# Shaping an antibody against p53 and DNA damage-regulated protein 1

Our target was p53 and DNA damage-regulated protein 1 from Calanoida, or possibly one domain of it: MESNEVLLLLQGLETAGEKVLTIRQEVVDLDRRRNSNREAIRSLKNMSKVKDMSSEKVWIAVGNTFLHIPFTLAEERLEQDQKALDISINKLRSRLKDRVNDLRDIEGKKELQGFGLKALDRHELEMVHQTIQSNIPQTKKFDANQF

Our starting binder was an antibody Fv: VH: QVQLVQSGAEVKKPGSSVKVSCKASGGSISKLAISWVRQAPGQGLEWMGWILQIFGLKNYAQKFQGRVIITADESSNTAYMELNSLKSEDTAVYYCAKALYYYNFINIVRLYLQLAIWGQGTMVTVSS VL: DIVLTQTPLSLPVSLGDQASISCRSSQSLVGSAGKDRFHWYLQKPGQSPKLLIYKVSNRFSGVPDRFSGSGSGTDFTLKISRVEAEDLGVYFCSQDDPDDKVTFGAGTKLELK

Predicted starting complex, target first:
């Protein structure tokens, strides 16, 4: 009976760890999109500082294809997507903190203390902590007039 | 420096097709914005279309939409212009020429259709 | 579609003359970004066209400073301060629209009197 209780706690520990890693990966993926959008918006704003682009179109990648859309529509659409991504990332970070607390509560159970068991190793916990802090490196812009 | 060398002169019958080649040296054809322009004897320049293969971008003049197919083959480093359903009015010298473009890491592209480098031209004669 | 009207269609000159070629567009360039869309080419007899002036007023590499381009809106001008024998040929203006489609003028033949 004691081993059956420990087995159920280990299953719960593993499930809680998986939820933490899954949400962490979702935050990373959305933050990459947010950084890409930030660089796109910055690039479009830099173009508009140099020239009046209000009557121009640009080719913008969406998924696997390029769209040729008005410059002002492209900027507006990217800013709208940026706001939606900010909201989604903030919700996921809040959920991530909650799942980390759930995991810590299970890891603190007396039935497990004598085994030294952890759902996440030190490196994994560090990556999750960094994801909550949102410290993601900048990307490089390039200008290719001819290759 | 990029250079563009075109295929030799062709004589075609009305209703047939022609495929003119434009081989690049000094750069990859897939990374060049290649425009096609024709000139009937004693006449002016007429733009047909352009390709920028690395991003899968093409554009055709409305007059040639449905008759022209512009492609690029990276393995041979060659661009092609195919004109179908030839008429005597299609008798012309056909040029390929390199345009410029802006590209940043986030996949924003803007064309600059100043044609800085031209091929030598290909005479296509359509006669019965 | 843009229509570019060049005047004159033929321009007889003597060497050393000043020459002026006009190009009028059916579609106005809008602001500095629109100026990226207008260019001049020279085609000498038996040769491919060559870029002469890009973005209204910028001389392409190797083009002598006796060539100058100007204009805005719908009206553009190419000037040659002192015509030399190597300047003879046909001059074409071009303009591309925001959909990246190109139009050429009919050409102006610069020839000796």
């Amino acid at each position: 009976m004691e081993s059956n209780e420990v087995l159920l706690l280990l299953q719960g520990l593993e499930t809680a760890g998986e939820k933490v890693l899954t949400i962490r990966q979702e935050v990373v993926d959305l933050d990459r999109r947010r950084n890409s959008n930030r660089e796109a918006i910055r690039s479009l704003k830099n173009m508009s500082k140099v020239k009046d682009m209000s009557s121009e179109k640009v080719w913008i990648a969406v998924g696997n294809t390029f769209l040729h859309i008005p410059f002002t529509l492209a900027e507006e659409r990217l800013e709208q997507d940026q706001k939606a991504l900010d909201i989604s990332i903030n919700k996921l970070r809040s959920r991530l903190k909650d799942r980390v607390n759930d995991l810590r509560d299970i890891e603190g159970k007396k039935e497990l203390q004598g085994f030294g068991l952890k759902a996440l190793d030190r490196h994994e916990l560090e990556m999750v902590h960094q994801t909550i802090q949102s410290n993601i490196p900048q990307t490089k812009k390039f200008d290719a007039n001819q290759f | 420096q990029v250079q563009l060398v075109q295929s030799g002169a062709e004589v075609k019958k009305p209703g047939s097709s022609v495929k003119v080649s434009c081989k690049a040296s000094g750069g990859s054809i897939s990374k060049l914005a290649i425009s096609w322009v024709r000139q009937a004897p004693g006449q002016g320049l007429e733009w047909m279309g352009w390709i920028l293969q690395i991003f899968g971008l093409k554009n055709y003049a409305q007059k040639f939409q449905g008759r022209v197919i512009i492609t690029a083959d990276e393995s041979s480093n060659t661009a092609y212009m195919e004109l179908n359903s030839l008429k005597s009015e299609d008798t012309a010298v056909y040029y390929c020429a390199k345009a410029l473009y802006y590209y940043n890491f986030i996949n924003i592209v803007r064309l600059y259709l100043q044609l800085a480098i031209w091929g030598q031209g290909t005479m296509v004669t359509v006669s019965s | 579609d843009i229509v570019l009207t060049q005047t004159p269609l033929s321009l007889p000159v003597s060497l050393g003359d000043q020459a002026s070629i006009s190009c009028r567009s059916s579609q106005s360039l809008v602001g500095s970004a629109g100026k990226d869309r207008f260019h001049w080419y020279l085609q000498k007899p038996g040769q491919s066209p060559k870029l002469l002036i890009y973005k209204v007023s910028n001389r392409f590499s190797g083009v002598p400073d006796r060539f100058s381009g100007s204009g805005s809106g719908t009206d553009f001008t190419l000037k040659i301060s002192r015509v030399e024998a190597e300047d003879l040929g046909v001059y074409f203006c071009s303009q591309d629209d925001p959909d990246d489609k190109v139009t050429f003028g009919a050409g102006t033949k610069l020839e000796l009197k």

Every structure and effect here was predicted, and none came from measurement. Numbering is sequential along each chain; binder residues carry VH or VL, and bare residue names belong to the target.

The site combined a helix bearing A40, L44 and M47, strands bearing W59, A61 and F66, and a loop bearing K51 and E56. CDR-H3 lay against the helix and paired its backbone with W59 and A61. CDR-H2 covered W59 and F66, while VL supplied salt bridges.

## 1. VH I106L

In the presence of VH I106L, predicted binding appeared unaffected, and the starting design stayed. The CDR-H3 isoleucine had rested against S36, E39 and A40. The leucine variant could not be placed reliably, so its contacts were unknown.

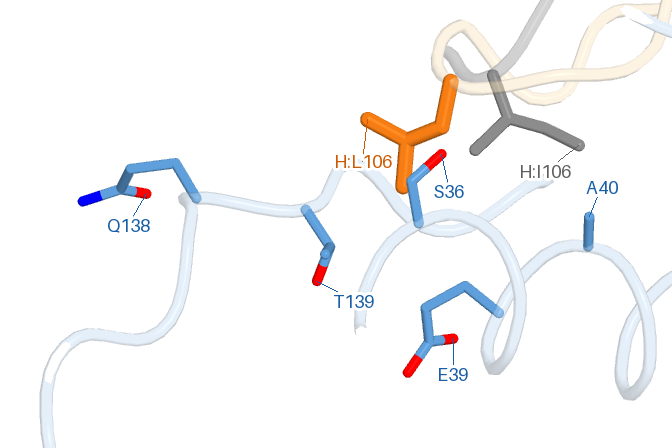
VH I106L near S36, E39 and A40, with the old side chain gray, the new one orange and target residues blue. Only one of the repeated predictions is pictured each time, with dashes for its possible hydrogen bonds; the discussion ignores those that don't recur across predictions.

## 2. VH Y102F

VH Y102F was expected to leave affinity intact, and was not kept. Both rings leaned on M47, suggesting that the hydroxyl mattered little. Nearby, CDR-H3 traded some packing for hydrogen bonds to N37 and the E39 backbone.

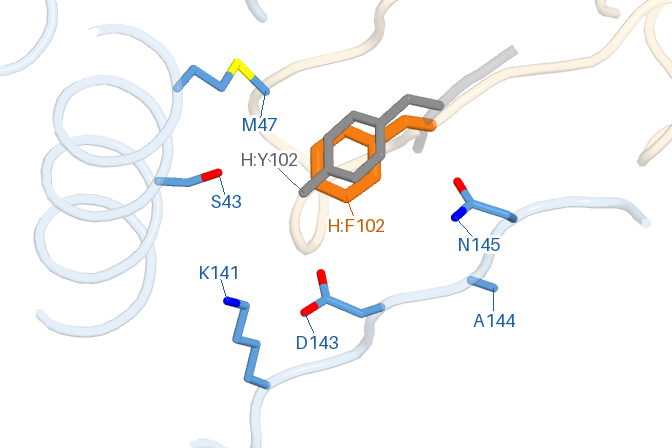
VH Y102F beside S43 and M47.

## 3. VH L100H and VL D36N

For the variant with VH L100H and VL D36N, modelled binding probably deteriorated. The leucine had only grazed Q146, whereas the aspartate had formed a salt bridge with K51. Losing that charge was a plausible cause, but the mutations came together and the new pose was uncertain.

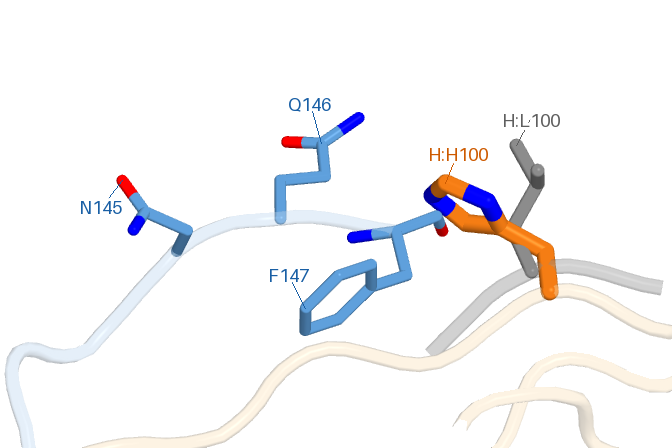
VH L100H near N145, Q146 and F147.

## 4. VL A33V

With VL A33V, predicted binding appeared diminished. This CDR-L1 alanine had nestled against K51 and E56. A branched side chain may have crowded that loop, though no dependable pose confirmed it.

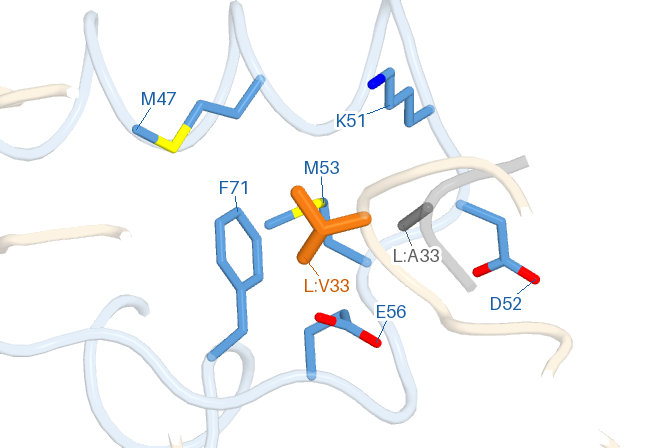
VL A33V, laid onto the earlier pose, near K51 and E56.

## 5. VL G34N

VL G34N was expected to lower affinity. The glycine had only brushed E56, and the variant's placement was unclear, so contacts explained little. Perhaps CDR-L1 needed glycine's small size or backbone freedom.

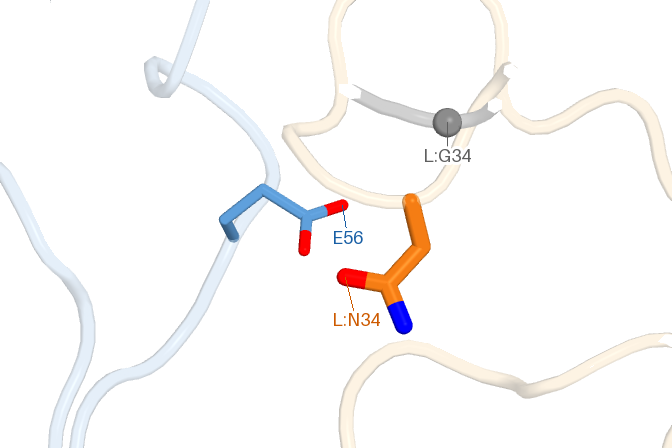
VL G34N, laid onto the earlier pose, beside E56.

## 6. VH F105S

For the VH F105S variant, computed binding probably improved, making it the best design so far. The phenylalanine had contacted E39 and, near the target's C-terminus, T139, K141 and F142. Serine merely skimmed E39 and A40, so its own contacts did not explain the gain. Elsewhere, K51 lost its packing with CDR-L1 but also its closeness to VH R110, possibly easing repulsion between positive charges.

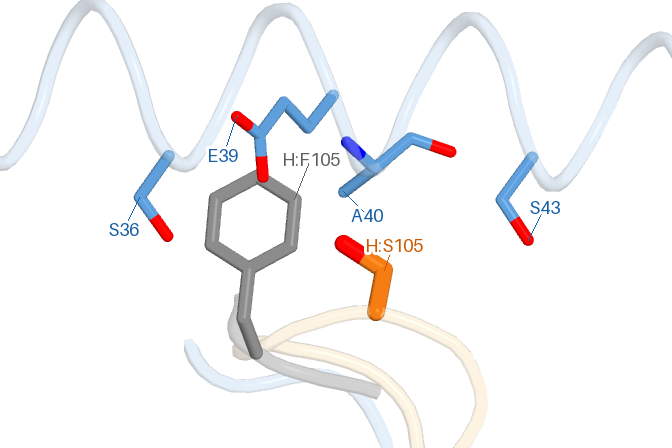
VH F105S near E39 and A40, with the old binder laid onto the new pose.

## 7. VL A33W and VL Y54T

In the presence of VL A33W and VL Y54T, predicted binding appeared weaker. The alanine had sat against E56, while the framework tyrosine had no lasting target contact. Tryptophan may have been too bulky, but there was no trustworthy pose, and either mutation could have contributed.

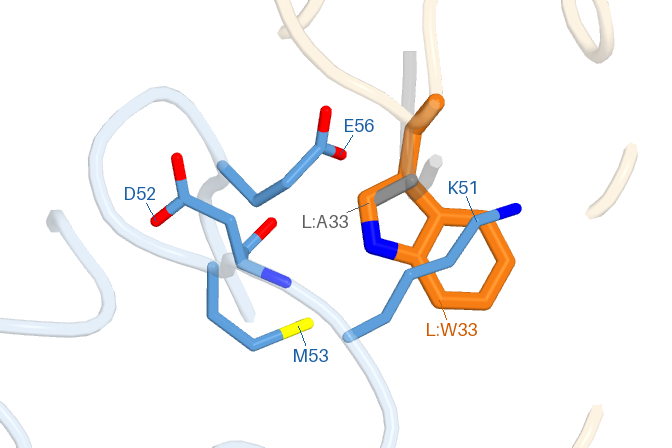
VL A33W beside K51, D52, M53 and E56.

## 8. VH Y101L and VL F60L

VH Y101L with VL F60L was expected to lower affinity sharply. The tyrosine had lightly touched A144 and N145, and the phenylalanine had lain against F147. Either ring might have supported those contacts or the antibody's own loops; the unresolved pose left this open.

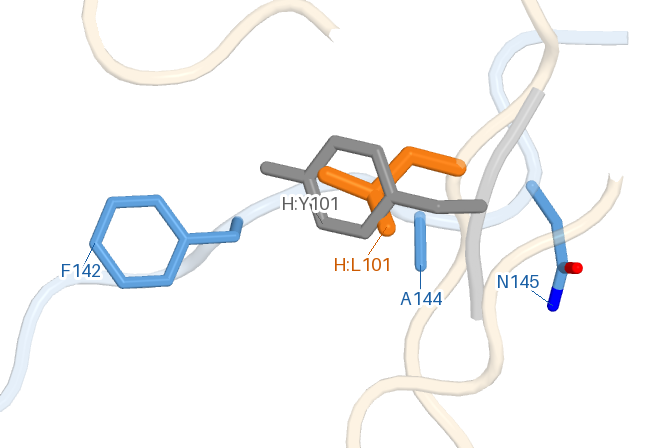
VH Y101L, laid onto the earlier pose, near F142, A144 and N145.

## 9. VH L57Y and VH I106R

For the variant with VH L57Y and VH I106R, modelled binding probably deteriorated greatly. The CDR-H2 leucine had fitted against W59 and F66, while the isoleucine by now only grazed S36 and E39. No reliable pose emerged, though either larger side chain could have disturbed the fit.

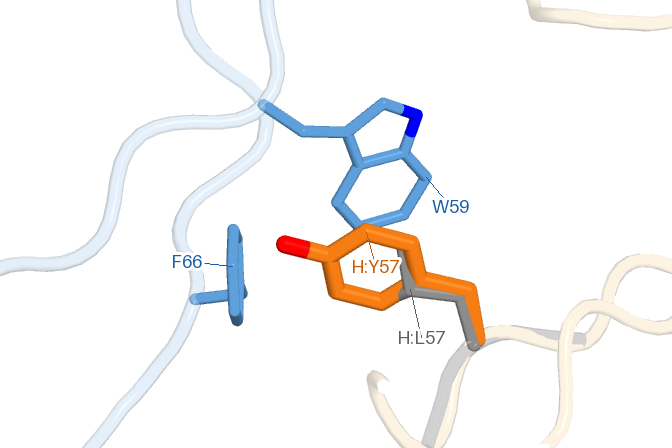
VH L57Y, laid onto the earlier pose, beside W59 and F66.

## 10. VH I106N and VH N107I

With VH I106N and VH N107I, predicted binding appeared enhanced, and both were carried forward. The pose shifted, leaving VH N106 in faint contact with A61 and F66. VH I107 gave up asparagine's hydrogen bond to N37 but kept the backbone bond to A61, and settled against S36, N37, A40 and L78. The swap may have put the hydrophobic side chain where it could pack better, although neither mutation was tested alone.

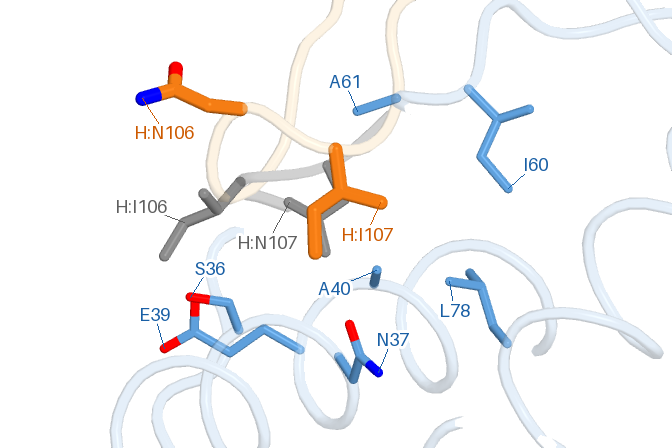
VH N107I and VH I106N among S36, N37, A40, A61 and L78.

## 11. VH Y103K and VH Y112R

VH Y103K with VH Y112R was expected to raise affinity, and both joined the best design so far. VH Y103 had brushed Q146, and its replacement found no steady partner. VH R112, however, formed a salt bridge with E56, where tyrosine had made no stable contact. That pairing was a plausible but unisolated contributor, since CDR-H3 also rearranged its helix contacts, with VH N104 replacing VH Y102 against M47.

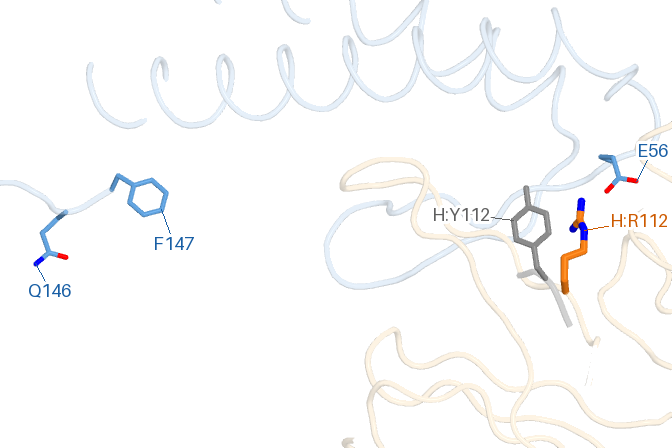
VH Y112R with E56, Q146 and F147.

## 12. VH I108V and VL A33S

For the variant with VH I108V and VL A33S, computed binding probably fell steeply. The isoleucine had filled a hydrophobic patch formed by A40, L44, V58 and I60, which the shorter valine hardly reached. Serine gained a hydrogen bond to E56 but lost alanine's contact with K51. The new bond apparently could not offset the looser packing.

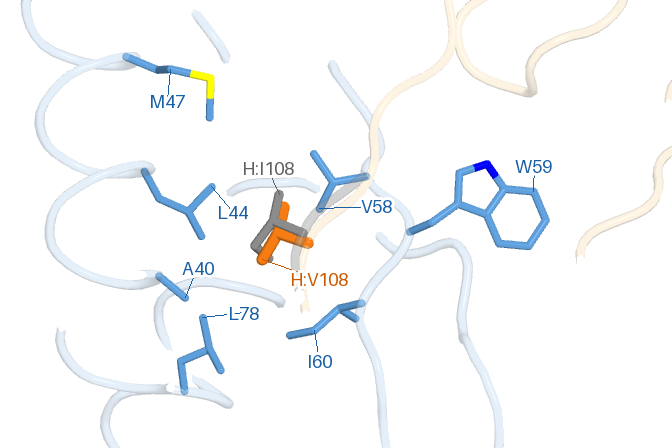
VH I108V among A40, L44, V58 and I60.

## 13. VH N104G and VH R110P

In the presence of VH N104G and VH R110P, predicted binding appeared greatly diminished, with no dependable pose. The asparagine had touched M47 and made a backbone hydrogen bond to S43; the arginine had lain along M47 and V58. Besides removing those side chains, flexible glycine and rigid proline could each have reshaped CDR-H3.

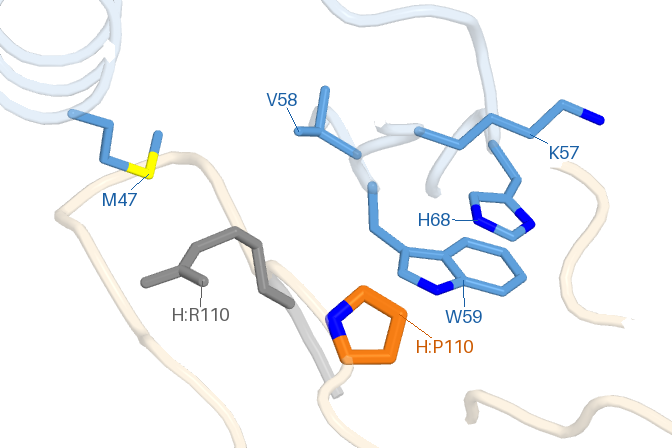
VH R110P near M47, V58 and W59.

## 14. VH I108V

VH I108V alone was expected to lower affinity. Valine held on to A40 but lost L44, V58 and I60, suggesting that isoleucine's extra carbon was needed to span the patch. The loss was milder than in design 12, implying that VL A33S had added to the cost there.

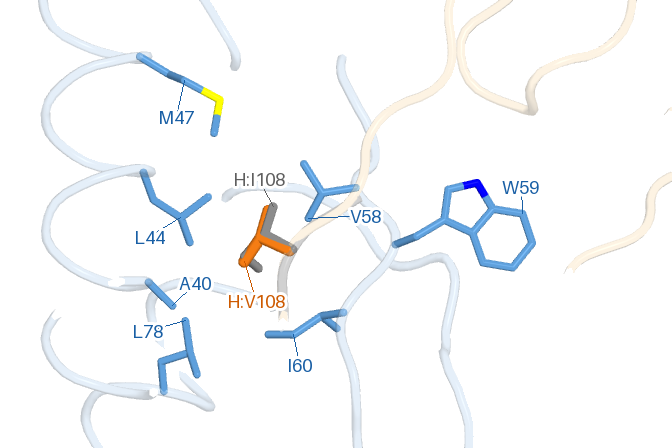
VH I108V facing A40, L44, V58 and I60.

## 15. VH R110P and VL A33S

For the variant with VH R110P and VL A33S, modelled binding probably deteriorated severely. The arginine had contacted M47 and V58, and the alanine K51 and E56; their replacements could not be placed with confidence. Proline may have strained the neighbouring backbone pairing between VH V109 and W59. That would also fit design 13, but this proline was never tested alone.

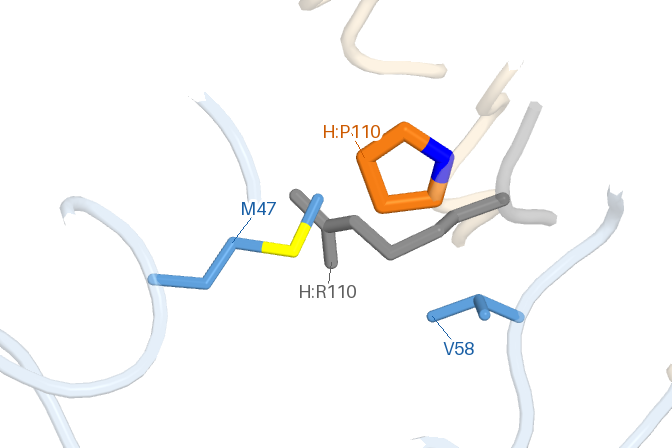
VH R110P beside M47 and V58.

## 16. VH I108N and VL A33M

With VH I108N and VL A33M, predicted binding appeared much weaker. The pose was uncertain, but polar asparagine would poorly suit the patch around L44, V58 and I60, and methionine might crowd K51 and E56.

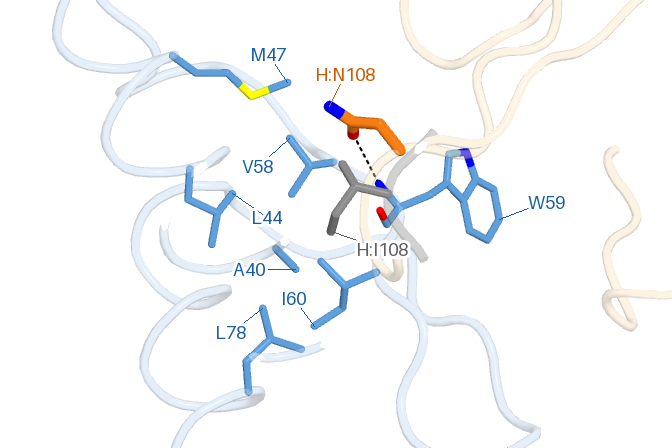
VH I108N among A40, L44, V58 and I60.

## 17. VL R37L

VL R37L was expected to lower affinity greatly. The arginine's salt bridge with E56 vanished, and leucine made no lasting contact. VH R112 also came near the like-charged K51, and some packing on V58 and K51 was lost. Apparently VH R112 could not stand in for VL R37.

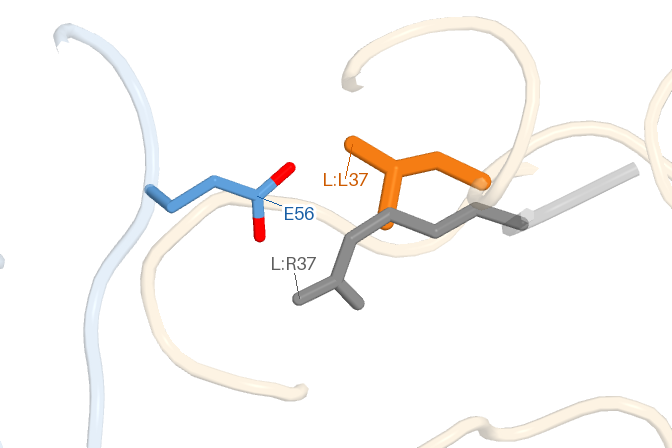
VL R37L beside E56.

## What this target wants

Design 11 was the best overall, carrying VH Y103K, VH F105S, VH I106N, VH N107I and VH Y112R. Its predicted binding was far better than the starting design's, and its interface was modelled with moderate confidence.

Its sequence was: VH: QVQLVQSGAEVKKPGSSVKVSCKASGGSISKLAISWVRQAPGQGLEWMGWILQIFGLKNYAQKFQGRVIITADESSNTAYMELNSLKSEDTAVYYCAKALYYKNSNIIVRLRLQLAIWGQGTMVTVSS VL: DIVLTQTPLSLPVSLGDQASISCRSSQSLVGSAGKDRFHWYLQKPGQSPKLLIYKVSNRFSGVPDRFSGSGSGTDFTLKISRVEAEDLGVYFCSQDDPDDKVTFGAGTKLELK

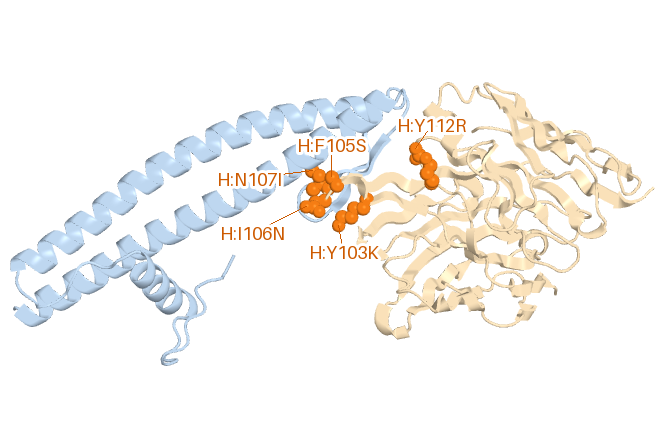
The whole final complex, with the target pale blue, the binder pale orange and the mutated side chains as orange spheres.

The predictions favored a CDR-H3 whose backbone paired with W59 and A61, with hydrophobic VH I107 against A40 and VH I108 reaching L44, V58 and I60. They preferred small serine to phenylalanine at VH 105. Around this core, the favored design kept VH W50, VH F55 and VH L57 over W59 and F66. It also matched charges: VL R37 and VH R112 with E56, VL D36 with K51, and VL D99 with K57.

The predictions argued against shortening VH I108, enlarging VL A33 or VL G34, and removing the charge of VL R37. Less certainly, because the mutations came in pairs, they disfavored a polar residue at VH 108, proline at VH 110 and neutralizing VL D36.